Student: The target is the Hpt protein from Halorhodospira: MSDRPVIDLEELLDNIGRDEQLADMLLERIQQDLPVRLATLRDALDRGDPEAAHQVSHPIKGALASVRAVEARECARNLDDAARTGDLATARACLPGLEQAAERLEAAIKARRARTS

The starting nanobody, numbered sequentially along its chain, is: QVQLVESGGGLVQAGGSLRLSCAASGRTSSDFVMGWFRRAPGKEREFVATIIWDSGRTFYTDSVKGRFTISRDHAKNTVSLQMNSLRPEDTAVYYCAALSIYLIGNPNASDGYWGQGTRVTVSA

Modelled complex:
Amino acid sequence: MSDRPVIDLEELLDNIGRDEQLADMLLERIQQDLPVRLATLRDALDRGDPEAAHQVSHPIKGALASVRAVEARECARNLDDAARTGDLATARACLPGLEQAAERLEAAIKARRARTS
Amino acid sequence: QVQLVESGGGLVQAGGSLRLSCAASGRTSSDFVMGWFRRAPGKEREFVATIIWDSGRTFYTDSVKGRFTISRDHAKNTVSLQMNSLRPEDTAVYYCAALSIYLIGNPNASDGYWGQGTRVTVSA
Repeated sequence: MSDRPVIDLEELLDNIGRDEQLADMLLERIQQDLPVRLATLRDALDRGDPEAAHQVSHPIKGALASVRAVEARECARNLDDAARTGDLATARACLPGLEQAAERLEAAIKARRARTS
Repeated sequence: QVQLVESGGGLVQAGGSLRLSCAASGRTSSDFVMGWFRRAPGKEREFVATIIWDSGRTFYTDSVKGRFTISRDHAKNTVSLQMNSLRPEDTAVYYCAALSIYLIGNPNASDGYWGQGTRVTVSA
């Protein structure tokens, strides 16, 4: 369907002075942090607390944009927009897609790390 | 809230050195990084250097590697940028930033804390 990579690595590198070690550190850090943040987001959505959900989804959106995670950042943007406006039904509907995109992102990070080790 | 104050800019001849300092107040989060960005006339702000607060690891844009050194002083709550072997193309307004680590690759976003900037002019 889409020919877009999971991570737009060239765009990421161009924005950080093409320092590959910094890129790898950013990817490793989001791999470590994202599962905890998604669990927090799920808890907020389960409680029906769109303000709490927005406070979690907004930095998730920013982090995914920073690492140029193509699919995941779009999913996070959609969820964050819904949470920001209190549209809990839409926010909950976006969560499975975001979780699936996060799994694909994790796989891409692991594949890159194995290739550059 | 974090407030950042830069100092140390000025006019210097090519090949010279300057040391920029950035004093931070109100900063308490360990997931923030401190860094330097710059904006040359007519260009977007670009990454120069960053230091990871908890590990002390440093990263630099390619064009300044070997010439610029970022450091921090926990007691003074400051971050510094030693700029050696300056070139005319280093001429820019230099900004200190305190950002979530995840905003390093997005230096033009409104998120994060930014100083007012200090001008560095390197004459031929």

All structures and binding outcomes here are predictions, with no measurements behind them.

The first round changes the binder's Asp31 to Trp, in CDR1. What happens?

Tutor: Computed binding goes up, and this becomes the running best. Neither side chain keeps a steady contact with the target, so the contacts don't explain the gain.

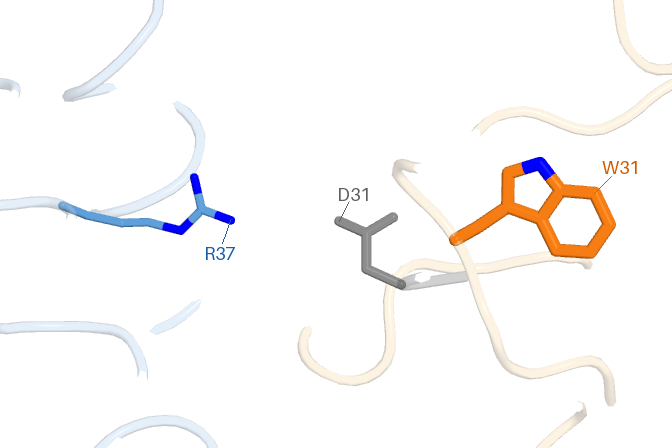
Asp31 to Trp with target Arg37, showing the old side chain in gray, the new in orange and the target in blue. Throughout, dashed lines are the polar contacts of just the one model drawn; the discussion ignores those that don't recur across predictions.

Student: What about Arg57 to Tyr, in CDR2?

Tutor: That is expected to be a weaker binder, so Arg57 stays. Arginine only grazes target Gln21, whereas tyrosine hydrogen-bonds to Asp19 and rests against Gln21, Leu22 and Met25. However, the binder shifts: its framework Phe47 leaves target Ile16 and Leu22, and its Phe59 leaves target Gln21. Those losses may outweigh the gains.

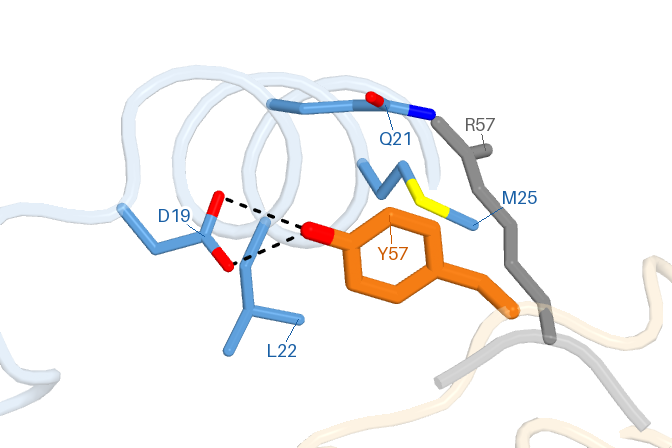
Arg57 to Tyr, with target Asp19, Gln21, Leu22 and Met25.

Student: And Ile52 to Val and Phe59 to Val in CDR2, with Gly105 to Phe in CDR3?

Tutor: Computed binding goes down sharply, and none is kept. In the running best, Ile52 touches target Met25, Phe59 covers target Asp19, Gln21, Leu22 and Met25, and Gly105's backbone hydrogen-bonds to target Arg68. The variant cannot be placed reliably. Smaller valines may leave gaps and phenylalanine may crowd the loop, but their effects can't be separated.

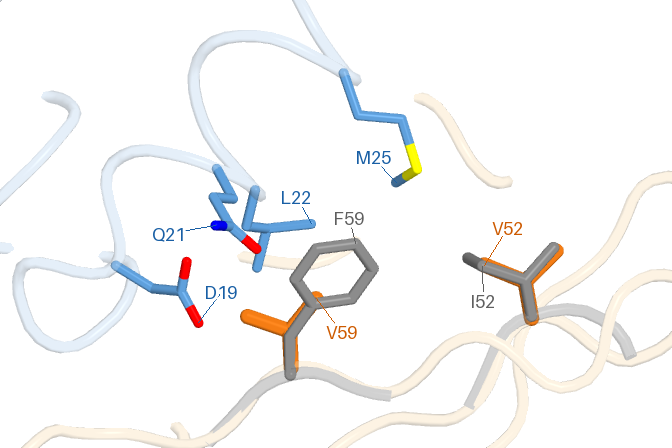
Phe59 to Val and Ile52 to Val, overlaid on the earlier pose, with target Asp19, Gln21, Leu22 and Met25.

Student: How does Trp31 to Ser fare?

Tutor: Computed binding goes down, so Trp31 remains. Tryptophan has no lasting target contact, and the serine variant's placement is uncertain, leaving the cause unclear.

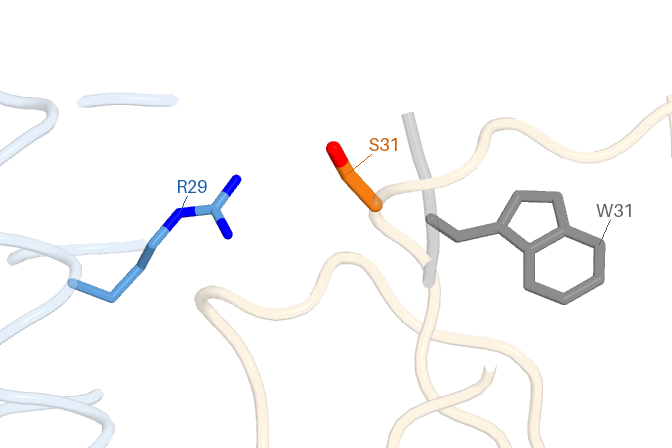
Trp31 to Ser, overlaid on the earlier pose, with target Arg29.

Student: Suppose Trp31 to Ser, Arg57 to Tyr and Gly105 to Asn come together?

Tutor: The combination is expected to be a stronger binder, and all three carry forward. Ser31 hydrogen-bonds to target Arg29. Tyr57 hydrogen-bonds to target Asp19 and lies against it, Gln21, Leu22 and Met25. Asn105 bonds to the backbone of target Asn15, replacing glycine's bond to Arg68.

The pose also moves. Binder Asp54 gains a salt bridge to target Arg29, binder Phe59 trades target Asp19 for Ile16, and binder Phe47 leaves target Ile16 and Leu22. Two of these changes are unfavorable alone, so their value seems to depend on context.

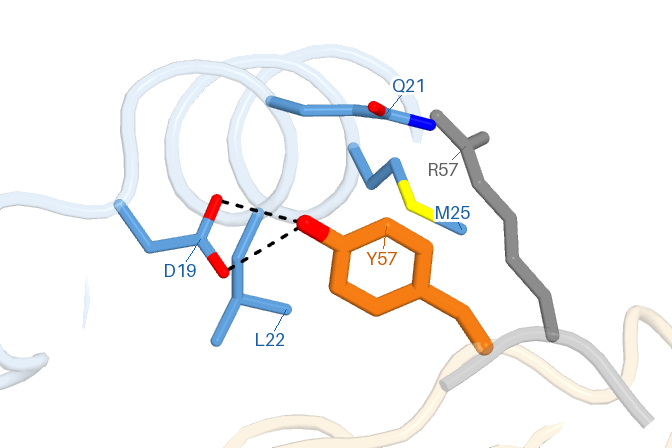
Arg57 to Tyr, with target Asp19, Gln21, Leu22 and Met25.

Student: What does Ile101 to Phe do, in CDR3?

Tutor: It lowers computed binding, so Ile101 stays. Isoleucine sits against target Leu26 and Arg29, and phenylalanine reaches Met25 as well. Touching more residues need not mean fitting better, and the rigid ring may suit this helix less well.

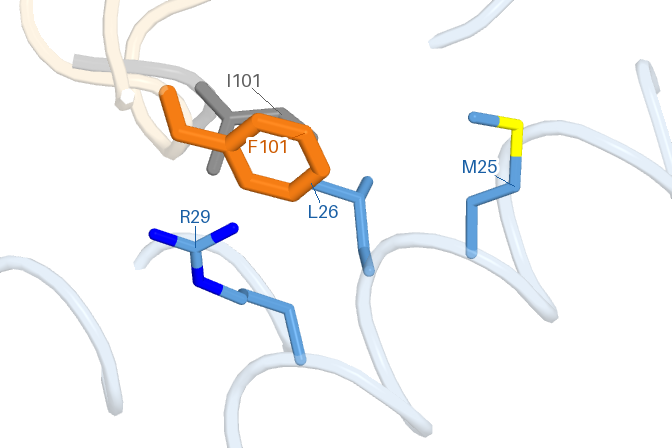
Ile101 to Phe, with target Met25, Leu26 and Arg29.

Student: And Ser31 to Asp?

Tutor: Computed binding is about level, and the running best keeps Ser31. Aspartate gives up the hydrogen bond to target Arg29 and brings its negative charge near target Asp33. Both look unfavorable, so this position probably contributes little in this pose.

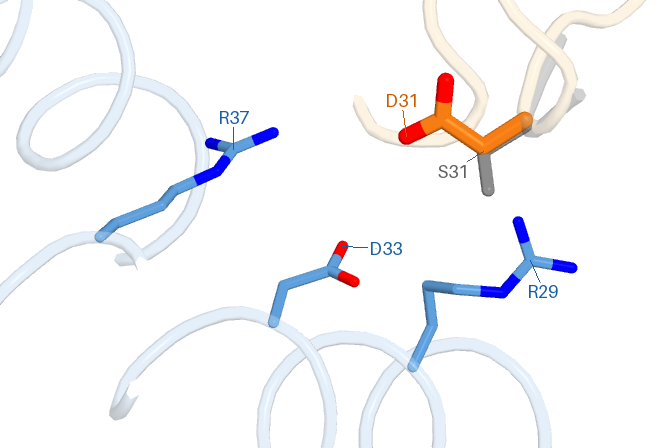
Ser31 to Asp, with target Arg29, Asp33 and Arg37.

Student: What comes of Tyr57 to Trp and Phe59 to Ile, plus Tyr102 to Trp in CDR3?

Tutor: A much weaker binder is expected, and all are dropped. Tyr102 normally nestles against target Arg29, Ile30 and Ala63. It hydrogen-bonds to target Asp33, to the backbones of Arg29 and Ile30, and through its own backbone to Ser66. Tryptophan is bulkier and lacks the hydroxyl, which could matter at both 57 and 102, while isoleucine may cover target Ile16 and Leu22 less well than Phe59. With no trustworthy pose, and simultaneous changes, the blame stays unassigned.

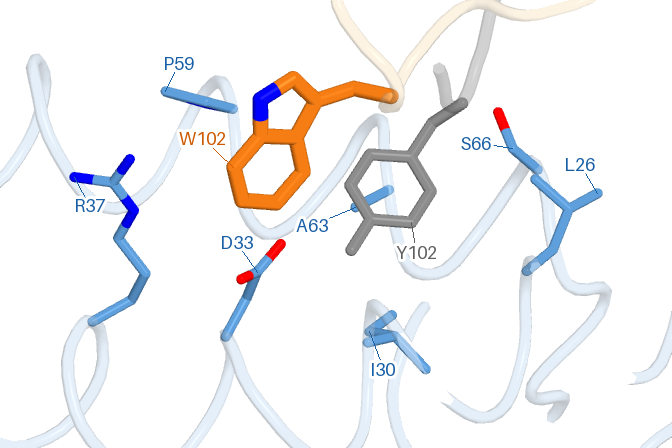
Tyr102 to Trp, overlaid on the earlier pose, with target residues including Ile30, Asp33, Ala63 and Ser66.

Student: What about Asn105 to Gly?

Tutor: Computed binding goes down, so Asn105 stays. Glycine merely brushes target Asn15, having no side-chain amide to bond with its backbone. This isolates asparagine as a contributor to the earlier combination.

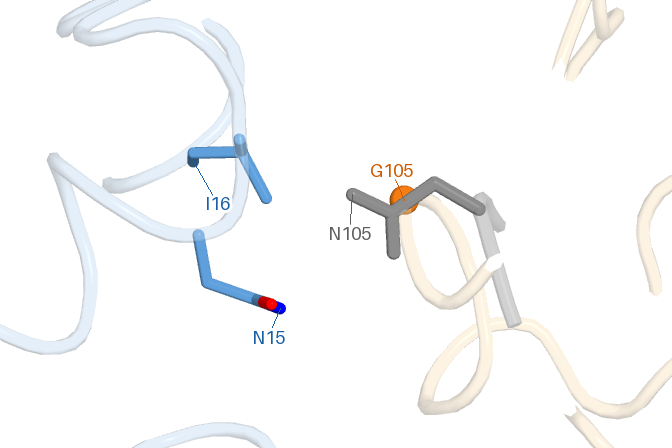
Asn105 to Gly, with target Asn15 and Ile16.

Student: How about Ile52 to Thr?

Tutor: That is expected to be a far weaker binder and is set aside. Isoleucine presses against target Met25, which threonine hardly reaches. A shorter, polar side chain is probably a poor partner for greasy methionine.

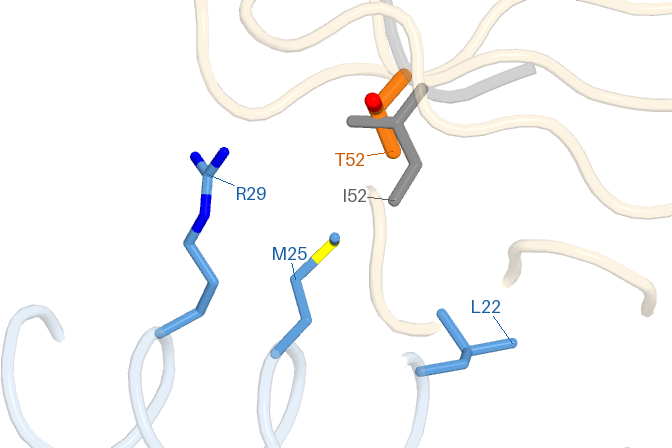
Ile52 to Thr, with target Leu22, Met25 and Arg29.

Student: And Phe59 to Leu?

Tutor: Computed binding falls, and Phe59 remains. The ring spans target Ile16 and Leu22, while leucine meets only Leu22. Reach appears to matter here alongside hydrophobicity.

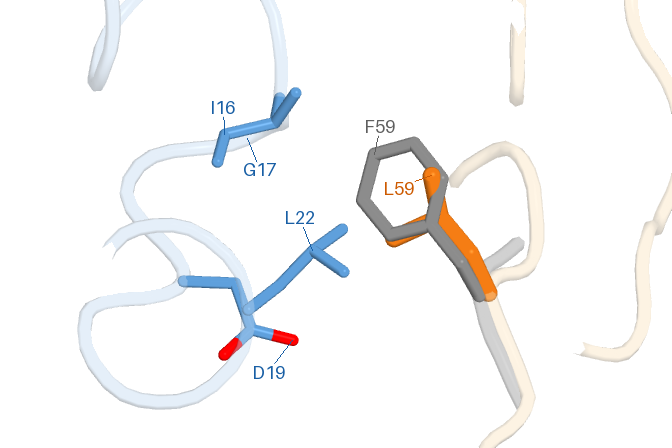
Phe59 to Leu, with target Ile16, Gly17, Asp19 and Leu22.

Student: What happens with Asn105 to Leu?

Tutor: Computed binding drops steeply, so the running best stands. Leucine leans on target Ile16 but loses the hydrogen bond to Asn15's backbone. It is similar in size to asparagine, which suggests that the polar amide is what counts.

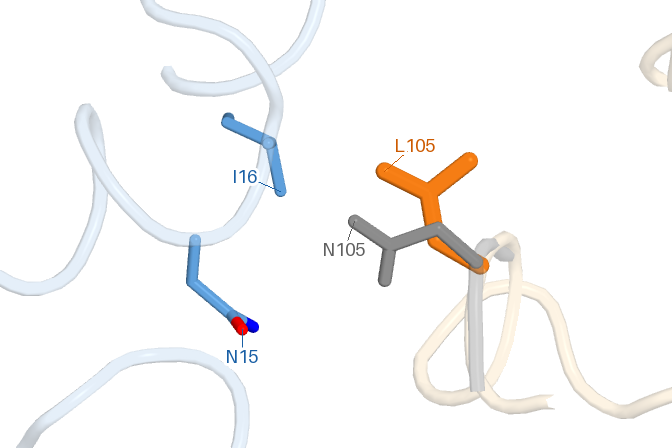
Asn105 to Leu, with target Asn15 and Ile16.

Student: And Asn105 to Phe?

Tutor: This too is expected to be a much weaker binder and isn't kept. The ring meets target Ile16 and Leu22, again without the Asn15 bond. Glycine also lacks that bond but costs less, so nonpolar bulk may add a penalty, perhaps by shielding an unpaired backbone group from water.

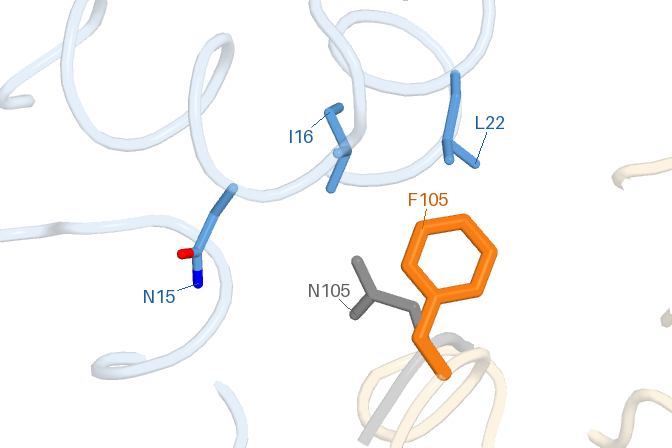
Asn105 to Phe, with target Asn15, Ile16 and Leu22.

Student: What does Leu103 to Asp do, in CDR3?

Tutor: Computed binding goes up, and Asp103 joins the running best. Leucine only skims target Ser66, and aspartate has no consistent target partner, so contacts offer no explanation. Possibly a charged side chain suits a spot facing water.

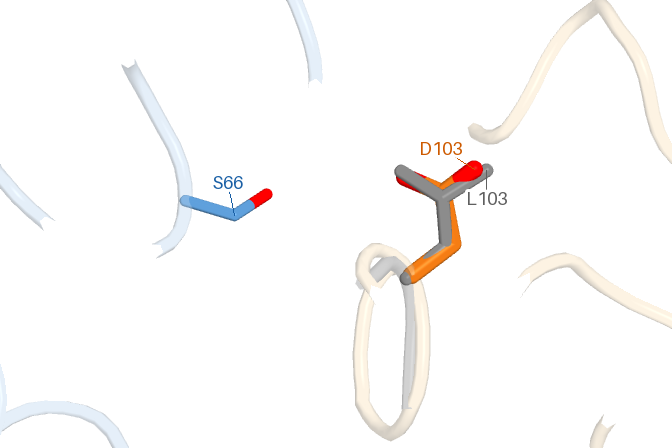
Leu103 to Asp, with target Ser66.

Student: How does Tyr57 to Leu fare?

Tutor: Computed binding goes down a long way, so Tyr57 stays. Leucine loses the hydrogen bond to target Asp19 and the broad packing, retaining only glancing contact with Gln21 and Met25. Binder Phe59 also slips off target Ile16, suggesting that tyrosine helps seat its neighbor.

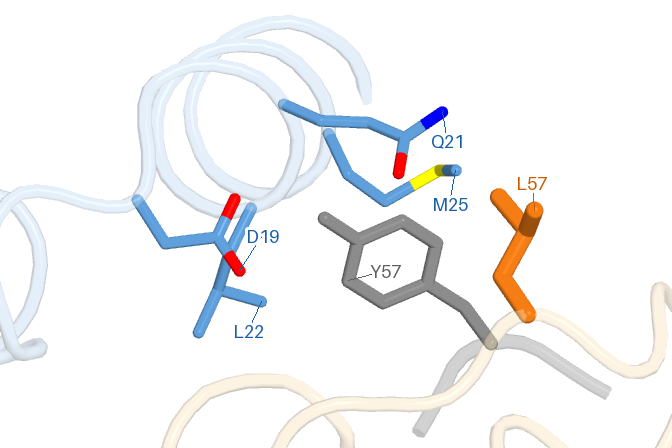
Tyr57 to Leu, with target Asp19, Gln21, Leu22 and Met25.

Student: And Ile52 to Val, Tyr57 to Leu and Ile101 to Trp together?

Tutor: The expectation is a far weaker binder, and none carries forward. No dependable pose emerges. Leu57 is already costly alone; valine might also loosen contact with target Met25, and tryptophan might crowd target Leu26 and Arg29, but neither is tested separately.

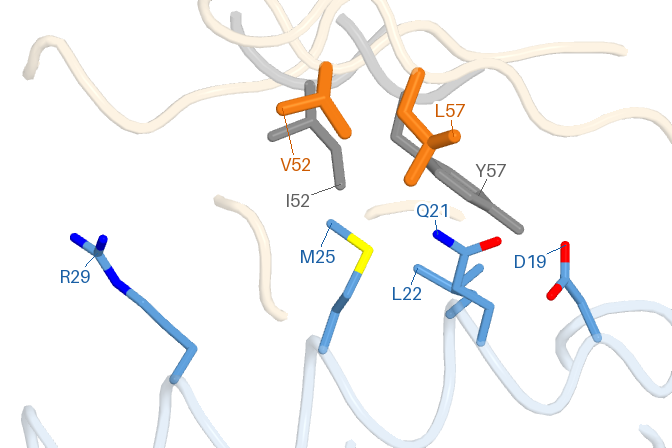
Tyr57 to Leu and Ile52 to Val, with target Asp19, Gln21, Leu22, Met25 and Arg29.

Student: Which design is best overall?

Tutor: The one that differs from the start by Asp31 to Ser, Arg57 to Tyr, Leu103 to Asp and Gly105 to Asn. It is expected to be a much stronger binder than the starting nanobody, and its interface is modelled with confidence.

Its sequence is: QVQLVESGGGLVQAGGSLRLSCAASGRTSSSFVMGWFRRAPGKEREFVATIIWDSGYTFYTDSVKGRFTISRDHAKNTVSLQMNSLRPEDTAVYYCAALSIYDINNPNASDGYWGQGTRVTVSA

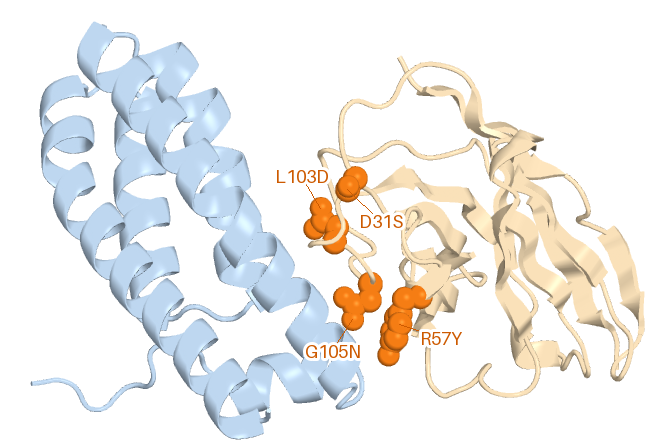
The whole final complex, with the target pale blue, the binder pale orange and side chains that differ from the start as orange spheres.

Student: So what does this target want from a binder?

Tutor: The predictions favor closely fitted hydrophobic side chains against its helices: binder Ile52 on target Met25, Phe59 across target Ile16 and Leu22, and Ile101 on target Leu26 and Arg29. They pair these with well-placed polar groups: Tyr57 offers both a ring and a hydrogen bond to target Asp19, and Asn105 bonds to target Asn15's backbone. Tyr57 is favored in the company of Ser31 and Asn105, though not when introduced alone.

Binder Tyr102 near target Asp33, Asp54 at target Arg29 and Ile104 on target Leu22 also carry the modelled interface, although no round isolates them. In this setting, binder position 31 accepts serine or aspartate, and 103 prefers aspartate to leucine.

The predictions argue against a small polar residue at 52, leucine in place of the rings at 57 or 59, phenylalanine at 101, and especially nonpolar bulk at 105.